Mutations in a minibinder against a Streptomyces DUF2690 domain-containing protein

The target was a DUF2690 domain-containing protein from Streptomyces.

Target sequence: MMSNRRPGGALAAGLIAAAATSAFSHPAQAAPEAAPKAPAQAPVTCYATSCHGLDPIETHCVDDAVTIDDATLDGRIVRLRYSAECRAAWAQLWFGKPDDRAYVRTEEDGHLVAVTSVTVRPWDGNSVYTPMVNDKDLKAKACLELPPDSDTACTIFY

Starting binder sequence: FVEGLSKFEKAFYYYVQDDAKDLKKIAKRTGSKEIKEEVKFLEKVLKDEDVFKEYYKQEMEKNKENLKI

The predicted pose of the binder on its target:
Amino acid sequence: MMSNRRPGGALAAGLIAAAATSAFSHPAQAAPEAAPKAPAQAPVTCYATSCHGLDPIETHCVDDAVTIDDATLDGRIVRLRYSAECRAAWAQLWFGKPDDRAYVRTEEDGHLVAVTSVTVRPWDGNSVYTPMVNDKDLKAKACLELPPDSDTACTIFY
Amino acid sequence: FVEGLSKFEKAFYYYVQDDAKDLKKIAKRTGSKEIKEEVKFLEKVLKDEDVFKEYYKQEMEKNKENLKI
């Protein structure tokens, strides 16, 4: 039977006067009202048309991504993901089985502009995602498609 | 209890259901005791809401970084 003993022996009584390191050796030039320390976020590396075909993780577009809508079919769920900083969209499919497909499709005035897709492979984890498409001044939707009959479910356009 | 699940929870429920069916076929074909025990656990997940909710929570925690994508 394992017991969690209190750490014994070493005393933590050595509070070091290192708190004096609060001495301000740097001028107040560092704006004390700087925005709250957010997690380290690199700037995005693409915008609109230049995002097409790129990975939302590598471009940092994922950092401000939101889910616009989702669609479900037979235990799968596809999410329409959108980055306002990149003005780009992609699809993420959860719980796919091998050969299931997800895609994101953009339209302008009802006409197809672009599609990117991904097909689930046997070694994929619980989700897959597509490359991005430009969604600046376009309408994007995410879809999932199941073999063999190509049963499809799609999100709204955004 | 399935009807009261969120969209994501329902998707996970049916994903688990399909996984259990596939593993059950594999267990019969191979005779693997380990796979048979996994099937028994998954069948419990599908029948008991409290077990399901705890399993869902654990799996979503394992996948929390992917939820950001």
């Amino acid at each position: 039977m394992m017991s969690n003993r209190r750490p014994g022996g070493a005393l933590a009584a050595g509070l070091i006067a290192a708190a004096a390191t609060s001495a301000f050796s740097h001028p107040a030039q560092a704006a004390p009202e700087a925005a709250p320390k957010a997690p380290a976020q690199a700037p995005v590396t693409c915008y609109a048309t230049s995002c097409h075909g790129l990975d939302p993780i590598e471009t940092h577009c994922v950092d401000d991504a939101v889910t616009i809508d989702d669609a479900t079919l037979d235990g799968r769920i596809v999410r329409l993901r959108y980055s306002a900083e990149c003005r780009a969209a992609w699809a993420q499919l959860w719980f796919g089985k091998p050969d299931d497909r997800a895609y994101v499709r953009t339209e302008e005035d009802g006409h197809l502009v672009a599609v990117t897709s991904v097909t689930v492979r046997p070694w994929d984890g619980n989700s897959v995602y597509t490359p991005m498409v430009n969604d600046k001044d376009l309408k994007a939707k995410a879809c999932l498609e199941l073999p063999p009959d190509s049963d499809t479910a799609c999100t709204i356009f955004y | 209890f399935v009807e009261g699940l969120s969209k994501f929870e329902k998707a996970f429920y049916y994903y688990v259901q399909d996984d259990a069916k596939d593993l059950k076929k594999i267990a019969k074909r191979t005779g693997s005791k380990e796979i048979k025990e996994e099937v028994k656990f998954l069948e419990k997940v599908l029948k008991d809401e409290d077990v399901f909710k705890e399993y869902y929570k654990q799996e979503m925690e394992k996948n929390k970084e992917n939820l950001k994508i």

All structures and binding effects described here were computed, not measured, and may be mistaken.

The first design carried Phe8→Trp/Asp18→Glu, both in the binder's first helix. Phe8 had packed against target Ile77, Trp94 and Phe95, and Asp18 had formed a salt bridge with target Lys97. The pair came out ahead in the prediction and was kept. In a shifted pose, Trp8 added target Arg79 to its partners, while Glu18 lay against Lys97 and paired with target Arg76. Binder Asp19 took over the bridge to Lys97. The broader ring and the longer acid may both have contributed.

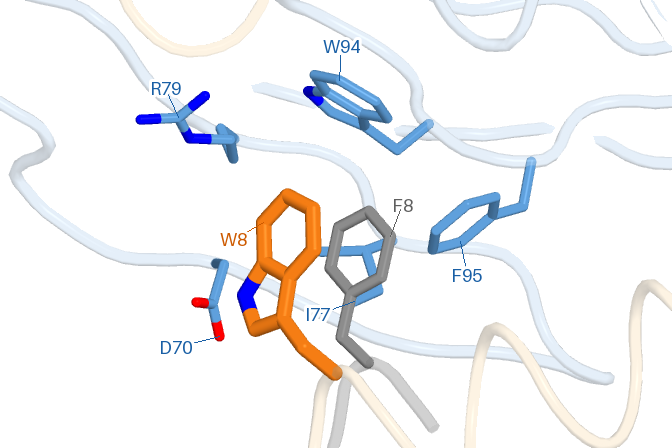
Phe8→Trp beside target Ile77, Arg79, Trp94 and Phe95, with the old side chain in gray, the new one in orange and target residues in blue. These views use one predicted model apiece and draw its polar contacts as dashes; the text goes by what most predictions agree on, which may be fewer bonds.

Tyr14→Leu/Asp19→Glu altered the same helix, where Tyr14 had rested on target Gly75 and Asp19 had paired with target Lys97. The result was a predicted gain, making this the best design so far. The pose moved, but each new residue kept its predecessor's partner, so the contacts did not explain the improvement.

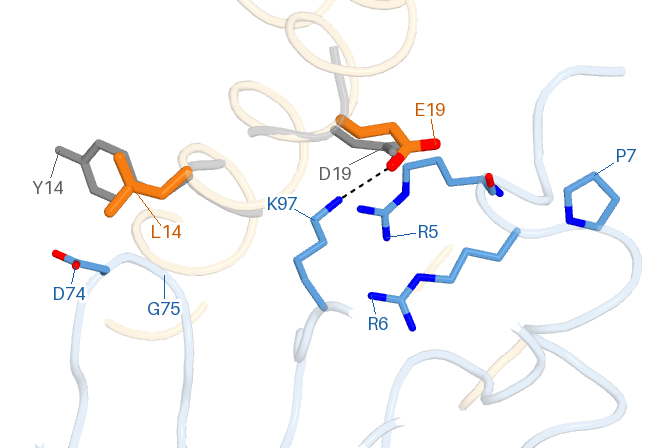
Tyr14→Leu/Asp19→Glu with target Asp74, Gly75 and Lys97.

Glu18→Pro/Asn66→Arg replaced the acid touching target Arg76 and Lys97 and a third-helix residue that lay on target Trp94 and made a backbone hydrogen bond to target Gln92. This design fell behind in the prediction. Arg66 added a hydrogen bond to the backbone of target Ser127, but Pro18 only grazed Lys97, and binder Glu19 lost its salt bridge. Proline, which cannot donate a helical hydrogen bond, was the likelier cause.

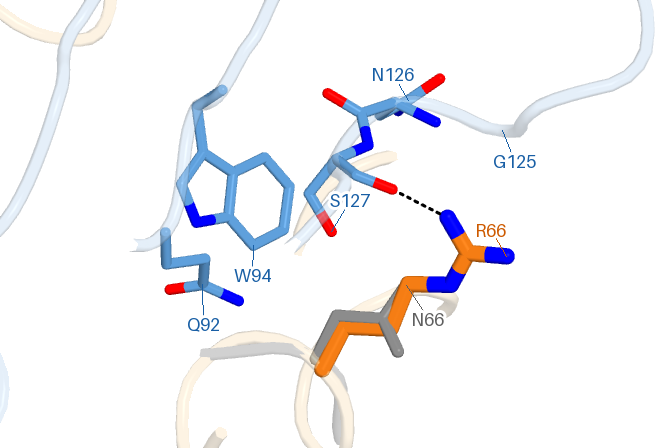
Asn66→Arg near target Gln92, Trp94 and Ser127.

In Leu14→Met/Lys62→Glu, the outgoing leucine had touched target Gly75, whereas Lys62, in the third helix, had no stable partner. Predicted binding was essentially unchanged, and neither mutation was retained. Met14 also reached target Asp74, apparently to little effect, and Glu62 stayed out of the interface.

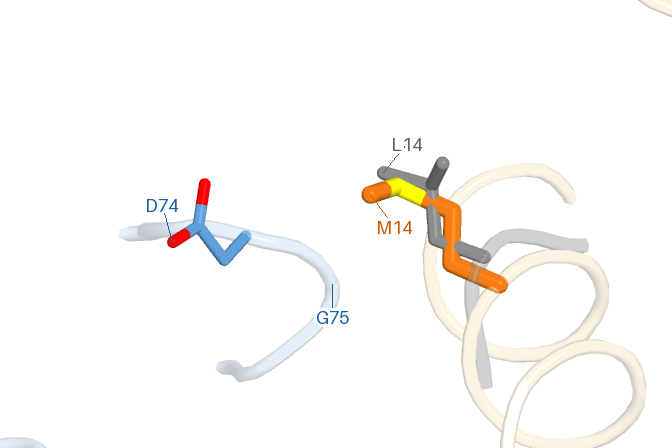
Leu14→Met beside target Asp74 and Gly75.

Glu19→Asp/Glu38→Asn shortened the acid paired with target Lys97 and neutralized a second-helix residue with no lasting target contact. A large predicted loss followed. The binder took a different pose, with Asp19 against target Arg79 and Trp94 and Asn38 on target Phe95. Asp19 had been compatible with the earlier arrangement, so shortening alone seemed an insufficient explanation.

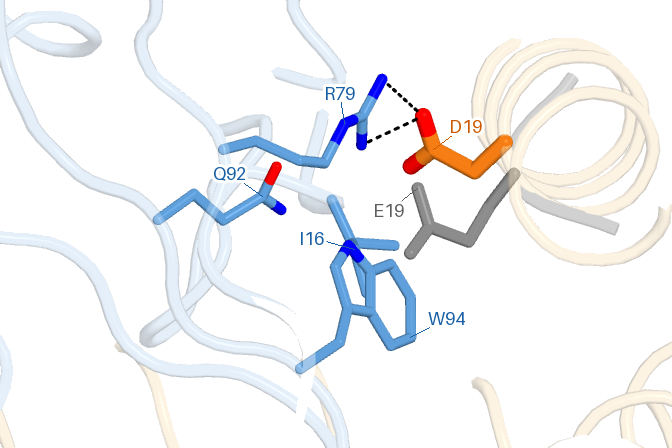
Glu19→Asp near target Arg79 and Trp94, with the old binder superimposed on the new pose.

Lys7→Tyr/Glu38→Val changed that second-helix position together with Lys7, in the first helix, which had formed a salt bridge with target Asp70 and leaned on target Thr72. The combination was expected to hurt. Tyr7 hydrogen-bonded to Asp70 and packed against it, Thr72 and target Ile77, while Val38 found no partner. The extra packing probably did not replace the charge pairing.

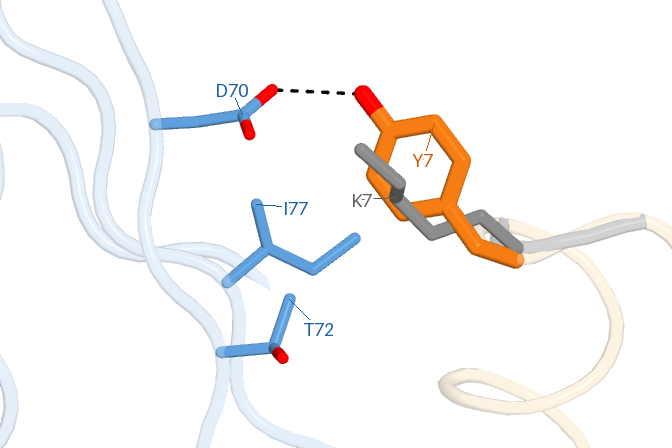
Lys7→Tyr with target Asp70, Thr72 and Ile77, the old binder overlaid on the new pose.

Phe12→Met/Tyr15→Asp replaced two first-helix rings that lay on target Phe95; Tyr15 had also touched target Lys97 and hydrogen-bonded to target Asn126. The design came out behind in the prediction. Both new residues still met Phe95, and Asp15 paired with target Arg5 and Lys97, but binder Glu18 and Glu19 lost their salt bridges. The new acid may have competed with its neighbors while covering Phe95 less well.

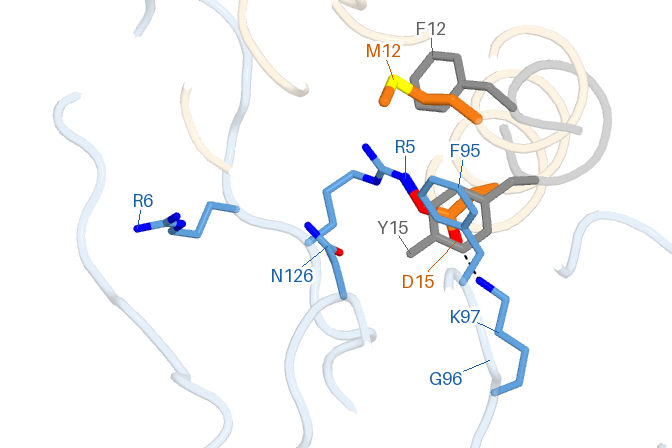
Phe12→Met/Tyr15→Asp near target Arg5, Phe95, Lys97 and Asn126.

Ala11→Gly/Glu18→Trp also fell in the first helix. Ala11 had packed against target Gly75, Ile77 and Phe95, and Glu18 had engaged target Arg76 and Lys97. These mutations were expected to help, and both were carried into the best design so far. Trp18 lay on target Lys97 and Pro98, while Gly11 made only faint contact. As the pose adjusted, binder Leu14 left Gly75 and binder Tyr15 lost Lys97 and Asn126. A ring against proline and the lysine's hydrocarbon chain may have outweighed the lost salt bridge, although the glycine's share could not be separated.

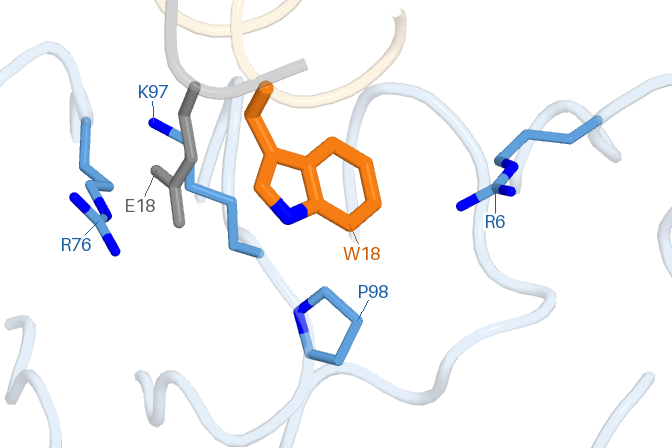
Glu18→Trp with target Arg76, Lys97 and Pro98.

Gly11→Glu/Phe12→Val changed the glycine that skimmed target Gly75 and Phe95 and the adjacent ring resting on Phe95. The prediction put this design far behind. Glu11 met target Thr72, Gly75 and Ile77 and hydrogen-bonded to the target backbone, and Val12 stayed on Phe95, but binder Trp18 lost target Pro98. A long side chain at position 11 may have displaced the helix, and valine is also a poor helix former.

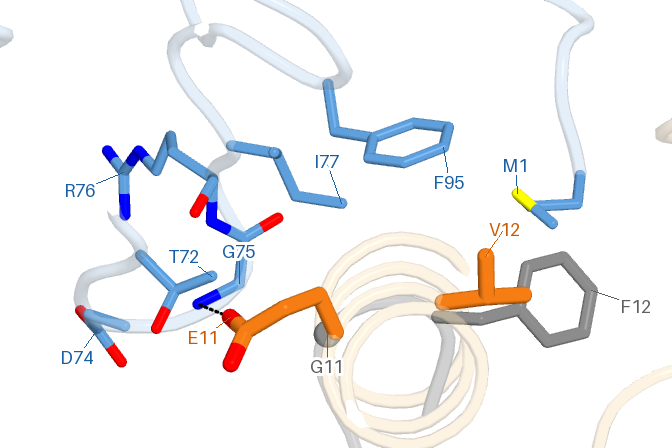
Gly11→Glu/Phe12→Val near target Thr72, Gly75, Ile77 and Phe95.

Lys7→Tyr/Trp18→Glu exchanged the lysine held by target Asp70 and Thr72 and the ring covering target Lys97 and Pro98. This was expected to hurt greatly. The complex could not be modelled reliably, so no new contacts could be assigned. Weakening two well-separated attachment points on the first helix at once was a plausible cause.

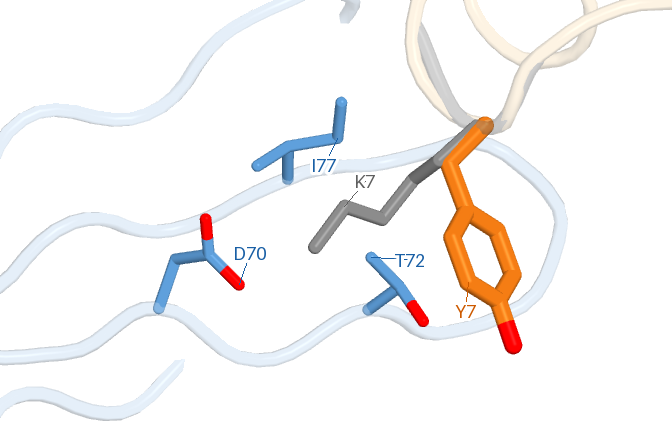
Lys7→Tyr near target Asp70, Thr72 and Ile77, with the variant placed on the earlier design's pose.

For Phe12→Ala/Met60→Leu, the original phenylalanine had sat on target Phe95, and the methionine, in the third helix, had brushed target Trp94 and Phe95. The outcome was a predicted loss. Ala12 still touched Phe95, Leu60 had no persistent contact, and binder Asn63 came off Trp94. Coverage of these target rings had probably become thinner.

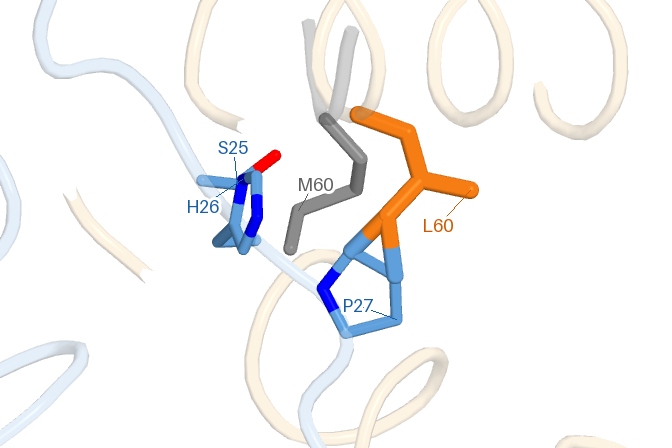
Met60→Leu near target Ser25, His26 and Pro27, with the old binder aligned to the new pose.

Asn63→Met/Ile69→Met altered the binder's C-terminal region. Asn63, in the third helix, had touched target Trp94. Ile69, in the terminal loop, had packed against target Ile57, Val62 and Tyr129 and made backbone hydrogen bonds to target Arg81 and Trp90. The design ended up behind in the prediction. Met63 added target Asn126, and Met69 kept the hydrogen bonds but lost Val62, suggesting that branched isoleucine fitted this hydrophobic site better.

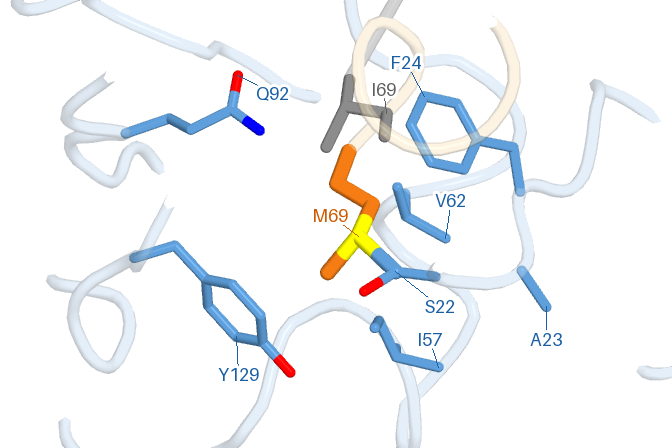
Ile69→Met with target Ile57, Val62 and Tyr129.

Phe12→Met/Asn66→Gln involved the ring on target Phe95 and the asparagine that met target Gln92 and Trp94. The prediction was about level, and the best design so far stood. Both residues kept their partners, and Gln66 added packing and a hydrogen bond with target Ser127. Methionine appeared to be an adequate substitute at position 12, unless the two effects cancelled.

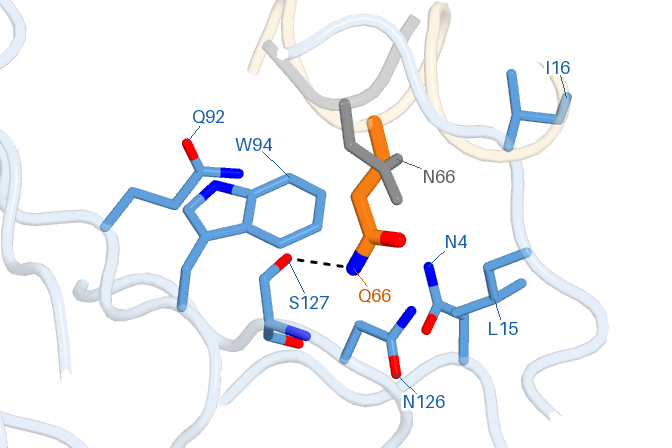
Asn66→Gln beside target Gln92, Trp94 and Ser127.

Tyr15→Asp/Asn63→Asp placed acids where the binder had packed against target Phe95 and Trp94, respectively. The predicted loss was large. Both contacts persisted, and Asp15 gained a salt bridge with target Lys97 while Asp63 hydrogen-bonded to target Asn126. Those bonds probably could not repay the loss of a ring and the cost of drawing charges out of water onto an aromatic surface.

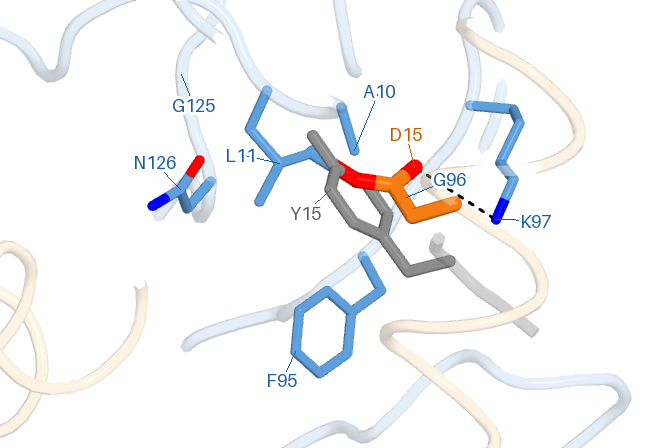
Tyr15→Asp near target Phe95, Lys97 and Asn126.

Trp8→Tyr/Lys68→Ala replaced the ring set among target Ile77, Arg79, Trp94 and Phe95 and a third-helix residue with a backbone hydrogen bond to target Arg81. This design came out far behind in the prediction. Ala68 preserved that bond, whereas Tyr8 lost Arg79 and binder Asn63 slipped off Trp94. The smaller, more polar ring was the more likely source of the loss.

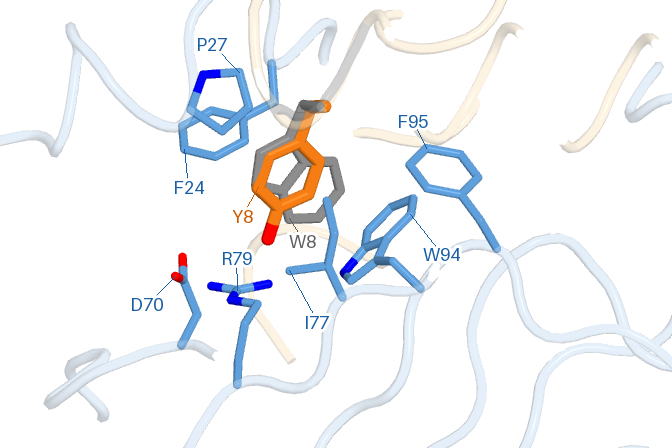
Trp8→Tyr among target Ile77, Arg79, Trp94 and Phe95, with the old binder superimposed on the new pose.

Trp8→Met/Trp18→Asp exchanged both binder tryptophans, one in the site around target Trp94 and the other on target Lys97 and Pro98. The change was expected to hurt severely. Met8 did not reach target Arg79, and Asp18 formed a salt bridge with Lys97 but missed Pro98. Both sites seemed to prefer a broad, flat side chain.

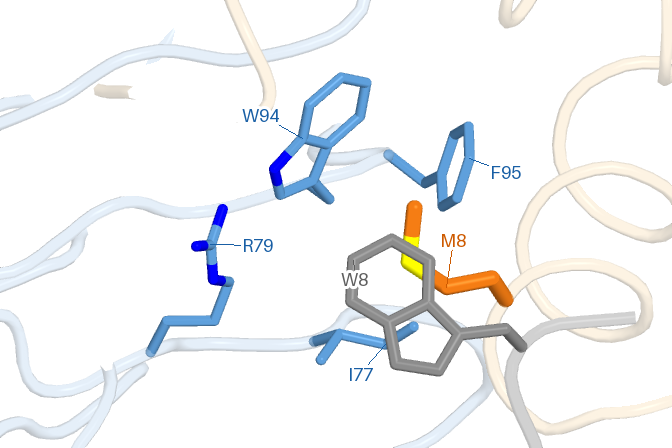
Trp8→Met with target Ile77, Arg79, Trp94 and Phe95.

Trp8→Leu/Tyr15→Thr substituted two first-helix rings that shared target Phe95, with Trp8 also touching target Ile77, Arg79 and Trp94. A large loss was predicted. No dependable pose emerged, perhaps because the smaller side chains left too little surface to seat the helix.

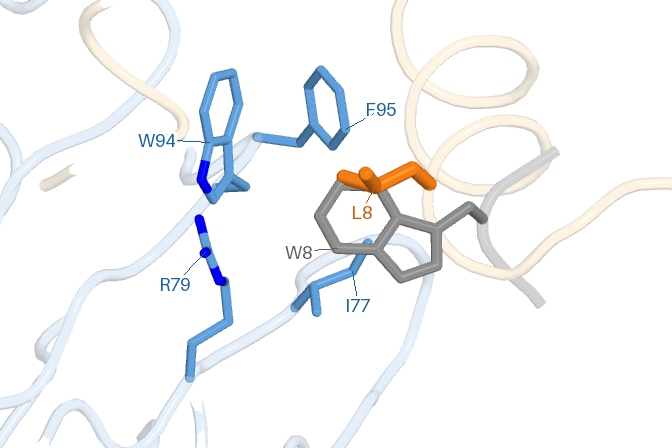
Trp8→Leu near target Ile77, Arg79, Trp94 and Phe95.

Gly11→His/Leu23→Trp enlarged the residue lying lightly against target Gly75 and Phe95 and one farther along the first helix that had no regular partner. The prediction left this design far behind. His11 packed against target Thr72, Gly75, Ile77 and Phe95 and hydrogen-bonded to the Gly75 backbone, and Trp23 touched target Pro7, but binder Lys7 lost Thr72. As with glutamate, bulk at position 11 may have pushed the helix out of place despite adding contacts.

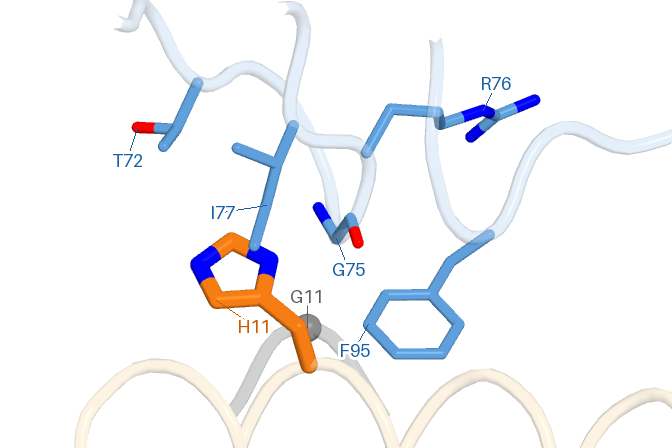
Gly11→His beside target Thr72, Gly75, Ile77 and Phe95.

Asp22→Glu/Lys68→Glu changed a first-helix acid that by then had no stable contact and the lysine whose backbone bonded to target Arg81. Predicted binding remained about the same, and the mutations were not kept. Glu22 found no partner, and Glu68 retained the bond despite the charge reversal, suggesting that position 68 contributed mainly through its backbone.

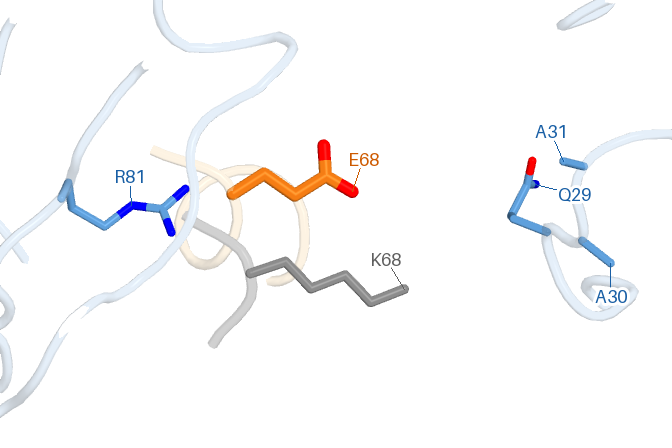
Lys68→Glu near target Arg81.

The best design overall was the one produced by Ala11→Gly/Glu18→Trp. Relative to the start it carried Phe8→Trp/Ala11→Gly/Tyr14→Leu/Asp18→Trp/Asp19→Glu, and it came out far ahead in the prediction, with a confidently modelled interface.

Final binder sequence: FVEGLSKWEKGFYLYVQWEAKDLKKIAKRTGSKEIKEEVKFLEKVLKDEDVFKEYYKQEMEKNKENLKI

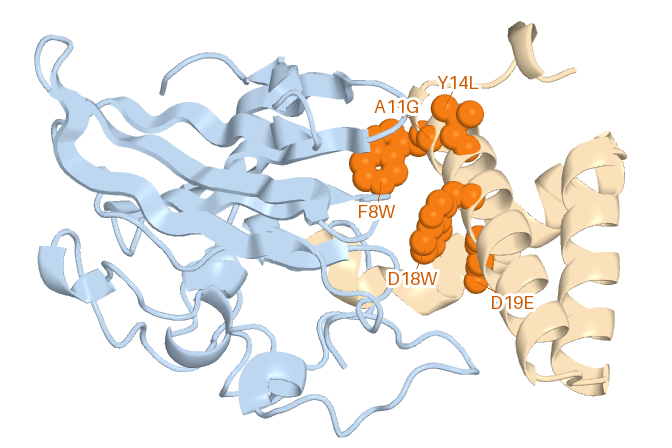
The final complex, with the target in pale blue, the binder in pale orange and side chains that differ from the start as orange spheres.

Taken together, the predictions favored a first helix that presented large rings to the target: Trp8 among target Ile77, Arg79, Trp94 and Phe95, Tyr15 and a bulky hydrophobic residue at position 12 on Phe95, and Trp18 on target Lys97 and Pro98. They also favored Lys7 opposite target Asp70 and a very small residue at position 11. At the binder's C-terminus, they favored Asn63, Asn66 or Gln66, and Leu67 against target Trp94, intact backbone hydrogen bonds from positions 66 to 69, and Ile69 among target Ile57, Val62 and Tyr129. Binder positions 14, 22, 62 and 68 appeared more tolerant. Because mutations came in pairs, each of these preferences was an inference. The predictions disfavored shrinking either tryptophan, enlarging position 11, putting proline in the first helix, and placing acids against target Trp94 and Phe95, even when such changes brought new hydrogen bonds or salt bridges.